Engineer: A tryptophan on a loop stands out in this site, which belongs to a PLAT domain-containing protein from Cellvibrionales.

The target is: MDKFLITSSSSNEQFIFSQRDGEFFRFEVVGEAIRATGKVSTYTDEFGIANLFTKVSELESTWDGAESWKSLEGEFEITLTCNSTGHVTIQVKLTQWNGGSEDWHIIVHLNTELGQLQKVAGEARAFFSA

The starting 68-residue minibinder is: NVFDPPDASVLAAERGRDARGRHIYVVRLRSKEDGEEHVVQVRAEPGEALNEYILLRAVVKFRKLRQQ

Backbone model:
Amino acid sequence: MDKFLITSSSSNEQFIFSQRDGEFFRFEVVGEAIRATGKVSTYTDEFGIANLFTKVSELESTWDGAESWKSLEGEFEITLTCNSTGHVTIQVKLTQWNGGSEDWHIIVHLNTELGQLQKVAGEARAFFSA
Amino acid sequence: NVFDPPDASVLAAERGRDARGRHIYVVRLRSKEDGEEHVVQVRAEPGEALNEYILLRAVVKFRKLRQQ
């Protein structure tokens, strides 16, 4: 799979995973007011993101607390939480470190639902396995 | 355990500070593919001794530079 997209259930916001090349992929968030992108390494946990989505999809129920994955250098962190009514929030922290000069980070949230997680997990497995 | 990734040799690693005064290691690596050298910076905690985690992160930055 050349791209892995997660589309918000409540807006036109999208998380886009693309350009997979060995341990690297490109992440992009596209929202109404914000667009950001960064190259992310999956070393030494190539399937960590796919496994994260698979783990929560297999619960087939709500869960307490946060389930997360963080890249080795910390440029990317993705966190999944779920409320008691099955509303799922996907949080991404994307960080650009330029040696302390003009560094930035963003924290963005995307709403989805418990019933979408198996589809998302399958697409994640297809993208990271290709 | 010897740190010997398949694509790079670590030539040097020294403590330093980034542009905001945060603690880093400055790591010089040589590509096993073509012998080209690169210098990368890795964030570190105050007083953190050089370790495999720092070197792994340096290799990631090295690989990212080589793809550009």
């Amino acid at each position: 799979m050349d791209k892995f997209l997660i589309t918000s259930s409540s807006s036109n916001e999208q998380f886009i995973f693309s350009q997979r090349d060995g341990e690297f992929f490109r992440f992009e968030v596209v929202g109404e007011a914000i667009r950001a992108t960064g190259k992310v390494s999956t070393y030494t946990d190539e399937f960590g993101i796919a496994n994260l989505f698979t783990k929560v999809s297999e619960l087939e129920s709500t869960w307490d607390g946060a389930e997360s994955w963080k890249s080795l250098e910390g440029e990317f962190e993705i966190t999944l939480t779920c409320n008691s009514t099955g509303h799922v929030t996907i949080q991404v922290k994307l960080t650009q470190w330029n040696g302390g000069s003009e560094d930035w980070h963003i924290i963005v949230h995307l709403n989805t639902e418990l019933g979408q997680l198996q589809k998302v997990a399958g697409e994640a497995r297809a993208f990271f396995s290709a | 355990n010897v740190f010997d990734p398949p694509d790079a040799s670590v030539l040097a690693a020294e403590r330093g500070r980034d542009a905001r005064g945060r603690h880093i290691y400055v790591v010089r690596l040589r590509s096993k593919e073509d012998g080209e050298e690169h210098v990368v910076q890795v964030r570190a905690e105050p007083g953190e001794a050089l370790n495999e985690y720092i070197l792994l992160r340096a290799v990631v930055k090295f690989r990212k530079l080589r793809q550009q």

How do they meet?

Analyst: The binder's strands surround target Trp97, while its helix lies across target Phe24, Tyr43, Leu72 and several glutamates. Every structure here, and every gain, loss or lack of change, is a computational estimate, not a measurement.

Engineer: What does the binder replacement Lys64Arg do?

Analyst: Helix residue Lys64 touches target Phe24, hydrogen-bonds to the Lys39 backbone and pairs with Glu75. The mutant is predicted to diminish binding. Arginine keeps the salt bridge, but that hydrogen bond and two others disappear, perhaps because its broader tip shifts the helix.

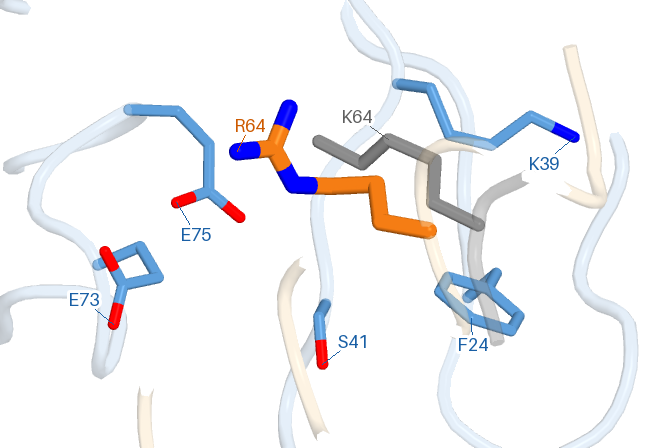
Lys64Arg near target Phe24, Lys39 and Glu75, with the old side chain gray, the new one orange and target residues blue. Here and below, any dashes link polar atoms that lie close in one sampled model; the text goes by what most predictions agree on, which may be fewer bonds.

Engineer: And Arg57Asp with Arg63Tyr?

Analyst: These helix arginines pair with target Glu73 and Glu23, respectively. Replacing both is predicted to diminish binding greatly. No reliable pose emerges, though losing positive charge beside glutamates is a plausible cause.

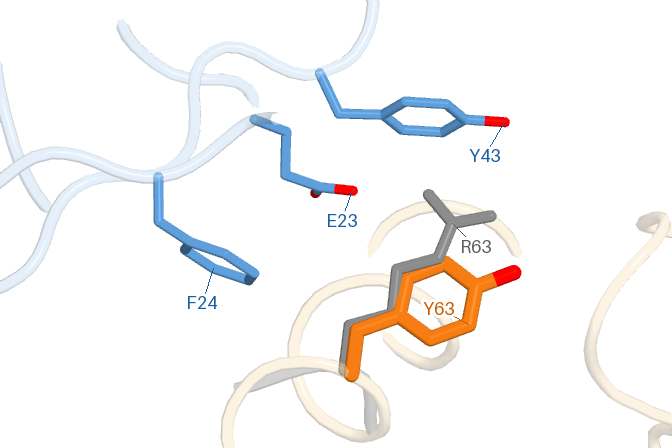
Arg63Tyr, overlaid on the baseline pose, near target Glu23, Phe24 and Tyr43.

Engineer: What about Leu56Phe with Lys64Arg?

Analyst: Leu56, on the helix, rests against target Tyr43, and Lys64 reaches Phe24, Lys39 and Glu75. The pair is predicted to diminish binding. Its placement is uncertain, and since Lys64Arg loses ground alone, phenylalanine cannot be singled out.

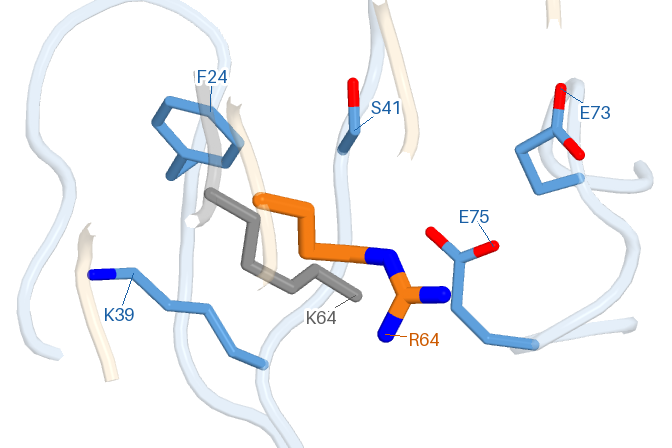
Lys64Arg beside target Phe24, Lys39 and Glu75.

Engineer: How does Gln67Ser fare?

Analyst: Near the helix end, Gln67 hydrogen-bonds to target Asp21 and Lys39 and touches Phe24. Predicted binding is essentially unchanged, so the starting design remains the baseline. Serine bonds to Lys39 through both side chain and backbone, possibly offsetting the loss of Asp21.

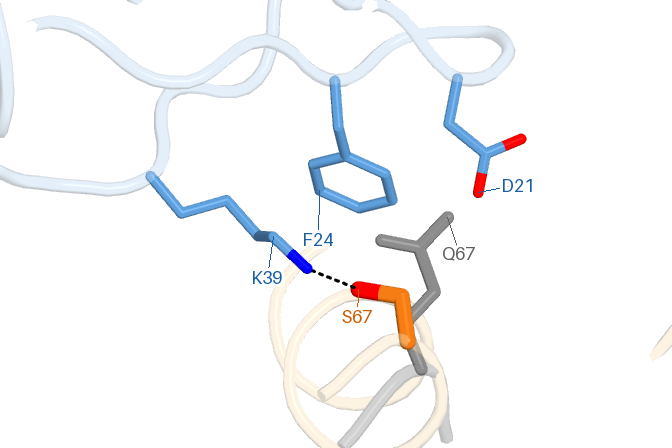
Gln67Ser with target Asp21, Phe24 and Lys39.

Engineer: And Arg63Tyr alone?

Analyst: Besides pairing with target Glu23, Arg63 lies against Phe24 and Tyr43. Tyrosine is predicted to diminish binding sharply, even with binder Arg57 intact. There is no dependable pose, but a rigid, neutral ring probably substitutes poorly for a flexible cation.

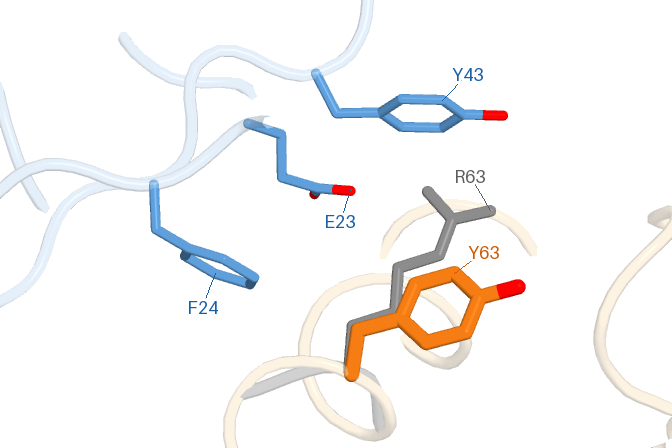
Arg63Tyr, superimposed on the baseline pose, beside target Glu23, Phe24 and Tyr43.

Engineer: In the strands, what about Asp18Thr with Gln41Met?

Analyst: Both original residues touch target Trp97, and Asp18 also hydrogen-bonds to it and contacts Gly99. This mutant is predicted to diminish binding. Disrupting that bond could matter, but the geometry is unresolved and either replacement might be responsible.

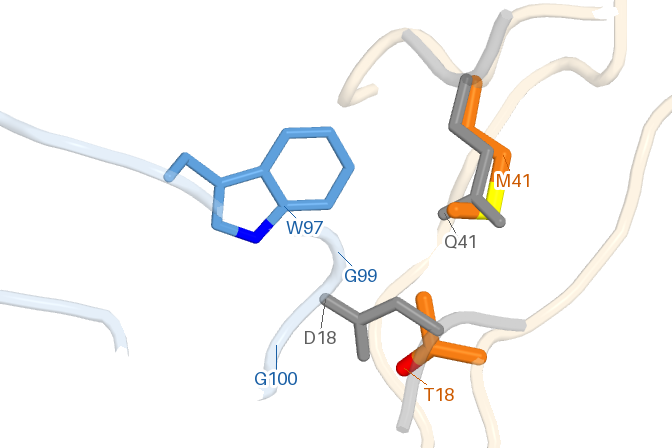
Asp18Thr and Gln41Met near target Trp97, Gly99 and Gly100.

Engineer: And Gln41His with Val60Ser?

Analyst: Gln41 meets target Trp97, while helix residue Val60 meets Tyr43. Together the replacements are predicted to diminish binding. Serine may cover the aromatic surface less well, although no trustworthy pose supports that guess.

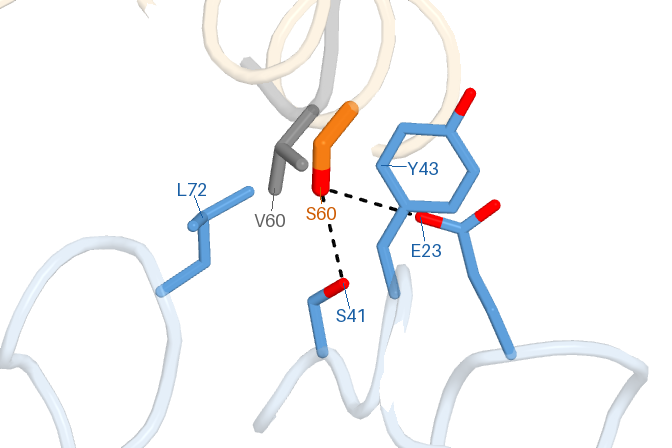
Val60Ser near target Tyr43 and Leu72.

Engineer: Suppose Arg57Lys accompanies Lys64Arg?

Analyst: Arg57 touches target Leu72 and pairs with Glu73, while Lys64 pairs with Glu75. The combination is predicted to boost binding and becomes the baseline. Lys57 stays in contact without a salt bridge, and Arg64 now bridges both glutamates while retaining the Lys39 backbone bond. Since Lys64Arg alone is unfavorable, the shorter lysine may help by freeing Glu73.

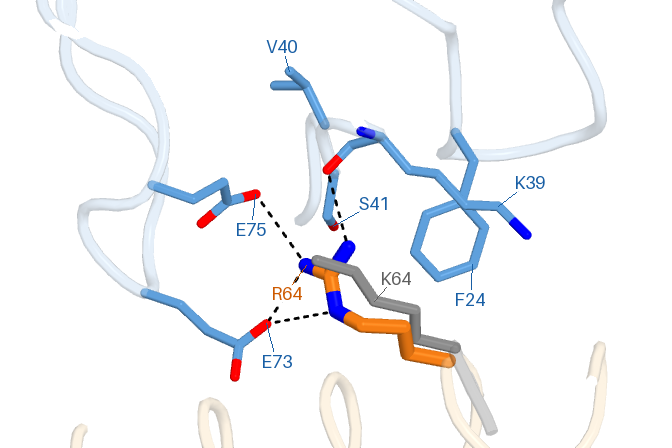
Lys64Arg among target Phe24, Lys39, Glu73 and Glu75.

Engineer: What does Gln67Ser do on this baseline?

Analyst: Here Gln67 touches target Phe24 and hydrogen-bonds to Lys39. Serine is predicted to diminish binding. Only its backbone bonds to Lys39, suggesting that the side chain falls short.

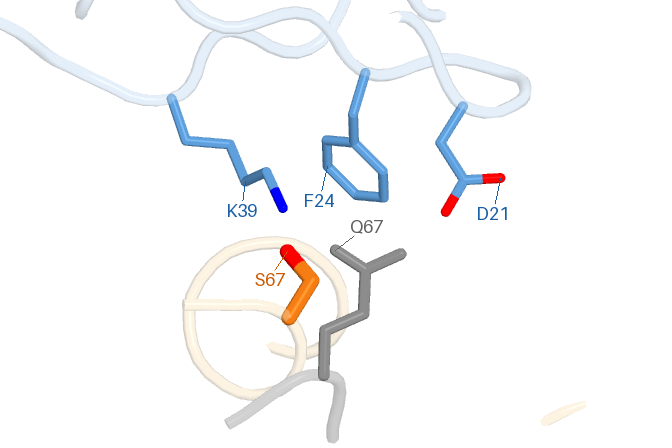
Gln67Ser beside target Asp21, Phe24 and Lys39.

Engineer: How about Arg43Leu with Lys57Arg?

Analyst: Strand residue Arg43 lies against target Trp97, and Lys57 against Leu72 and Glu73. This mutant is predicted to boost binding, and both replacements carry forward. Those contacts persist, while binder Val60 gains target Phe24 and binder Lys61 regains Trp97. Only Leu43 distinguishes this sequence from the unfavorable Lys64Arg mutant, so it earns credit, probably as a better nonpolar partner for the indole ring.

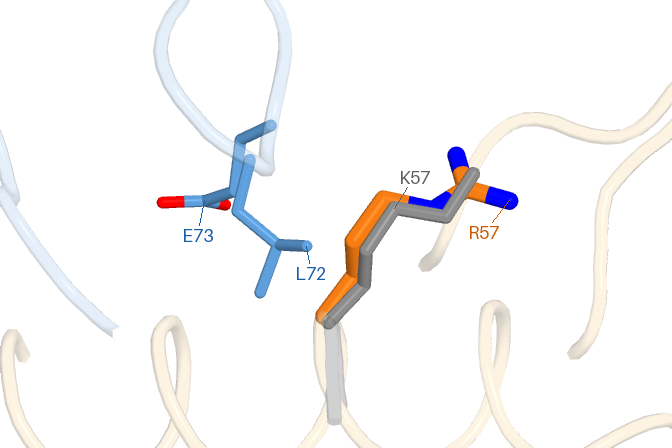
Lys57Arg beside target Leu72 and Glu73.

Engineer: And Arg64Asn with Gln68Tyr?

Analyst: Arg64 engages target Phe24, Lys39, Glu73 and Glu75, whereas terminal Gln68 has no lasting contact. The change is predicted to diminish binding severely. The pose is unclear, but short, neutral asparagine cannot form those salt bridges, which may explain it.

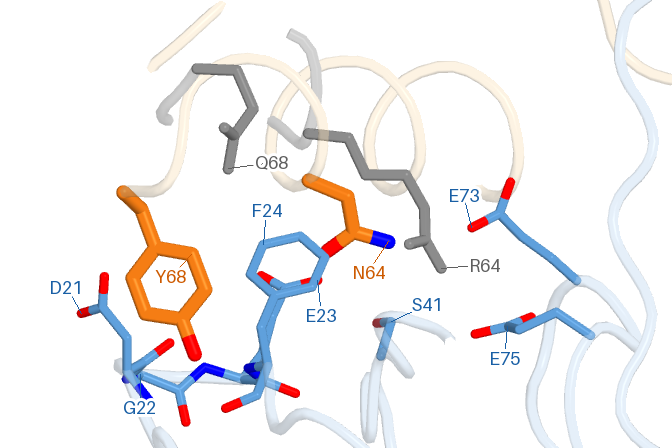
Arg64Asn and Gln68Tyr, overlaid on the baseline pose, near target Asp21, Phe24, Glu73 and Glu75.

Engineer: What follows from Asp18Asn with Val42Ile?

Analyst: Asp18 hydrogen-bonds to target Trp97 but sits near the like-charged Asp103, and strand residue Val42 only grazes Trp97. These replacements are predicted to diminish binding greatly. Neither new residue holds a contact, and binder Ala19 and Arg22 let go of target Gly99, Gly100 and Asp103. The tryptophan loop seems to slip away, though either replacement could cause that.

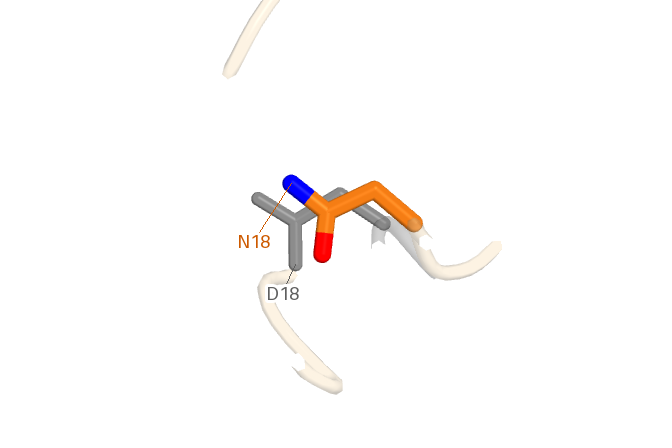
Asp18Asn, with the baseline binder laid onto the mutant's pose.

Engineer: And Ala19Val with Arg63Val?

Analyst: Loop residue Ala19 shares a backbone hydrogen bond with target Gly99, and Arg63 pairs with Glu23. The two valines are predicted to diminish binding markedly. Val19 disengages and binder Asp18 loses its Trp97 bond, while Val63 keeps Phe24 but has no salt bridge. Both regions may contribute.

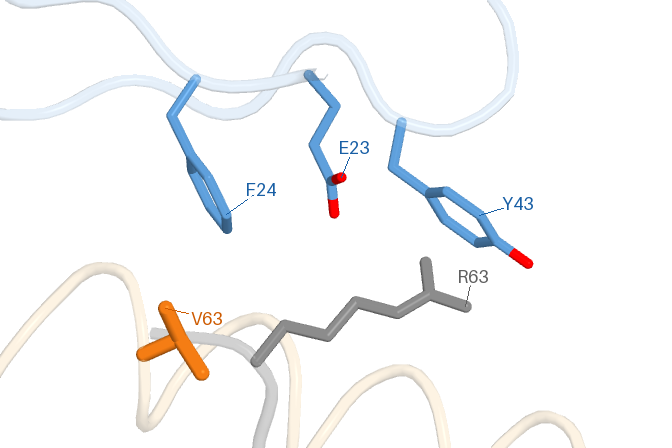
Arg63Val near target Glu23, Phe24 and Tyr43.

Engineer: What about Gln67Ser with Leu43 and Arg57 in place?

Analyst: In this baseline Gln67 bonds to both target Asp21 and Lys39. Shortening it is predicted to diminish binding steeply, leaving no credible pose. The contacts do not explain why the starting design tolerates the same replacement.

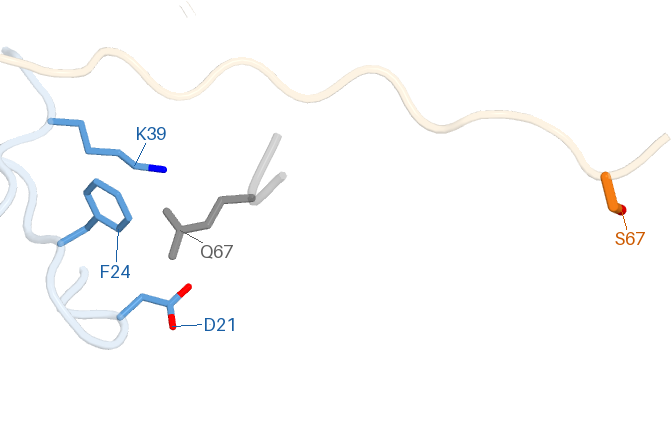
Gln67Ser, placed on the baseline pose, near target Asp21, Phe24 and Lys39.

Engineer: And Tyr53Thr?

Analyst: Helix residue Tyr53 leans on target Leu72 and hydrogen-bonds to its backbone. Threonine is predicted to boost binding and joins the baseline. It hardly reaches Leu72, but binder Arg57 takes over the backbone bond, and binder Asp18 gains one to target Gly100. Removing the bulky ring may let these residues settle closer.

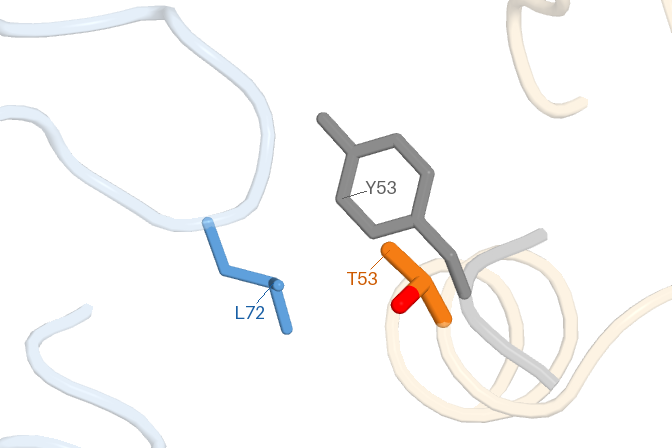
Tyr53Thr beside target Leu72.

Engineer: What about Leu43Arg with Arg64Lys?

Analyst: Leu43 contacts target Trp97, and Arg64 holds Phe24, Lys39, Glu73 and Glu75. Reverting both is predicted to diminish binding substantially. Arg43 still meets Trp97, and Lys64 keeps both salt bridges but loses the Lys39 backbone bond. The contacts from binder Asp18 to Gly100 and Val60 to Phe24 also go, suggesting that fit matters beyond charge.

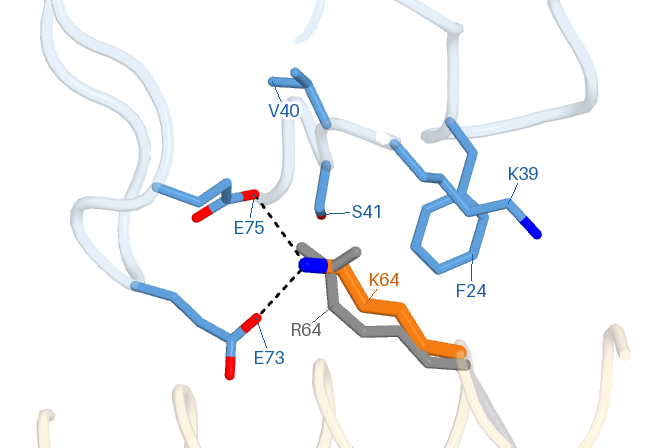
Arg64Lys among target Phe24, Lys39, Glu73 and Glu75.

Engineer: Which design comes out best?

Analyst: The one carrying Arg43Leu, Tyr53Thr and Lys64Arg, a combination predicted to boost binding greatly over the start, with a confidently modelled interface.

Its sequence is: NVFDPPDASVLAAERGRDARGRHIYVVRLRSKEDGEEHVVQVLAEPGEALNETILLRAVVKFRRLRQQ

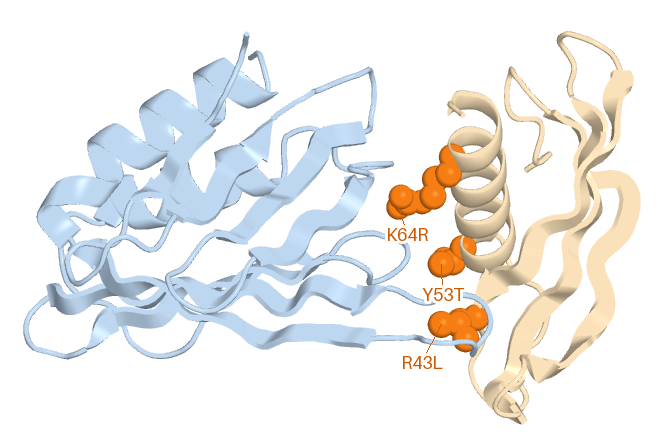
The final complex, with the target pale blue, the binder pale orange and side chains that differ from the start as orange spheres.

Engineer: So what does this target want?

Analyst: The predictions favor two grips. One encloses the target's Trp97 loop, using nonpolar Ile24 and Leu43 alongside Gln41, hydrogen bonds from Asp18, Ala19 and Arg20, and a salt bridge from Arg22. The other is the helix, where aliphatic Leu56 and Val60 cover the target's aromatic rings, and long, positive side chains at 61, 63 and 64 meet its glutamates. Position 67 favors glutamine's polar reach, 57 accepts arginine or lysine, and 53 does better with threonine than tyrosine.

They argue against removing the charge at binder position 63 and, on the evidence of paired replacements only, against neutralizing 64 or disturbing 18 and 19. Context matters too: Arg64 is unfavorable alone, yet belongs to favored designs with Lys57 or Leu43.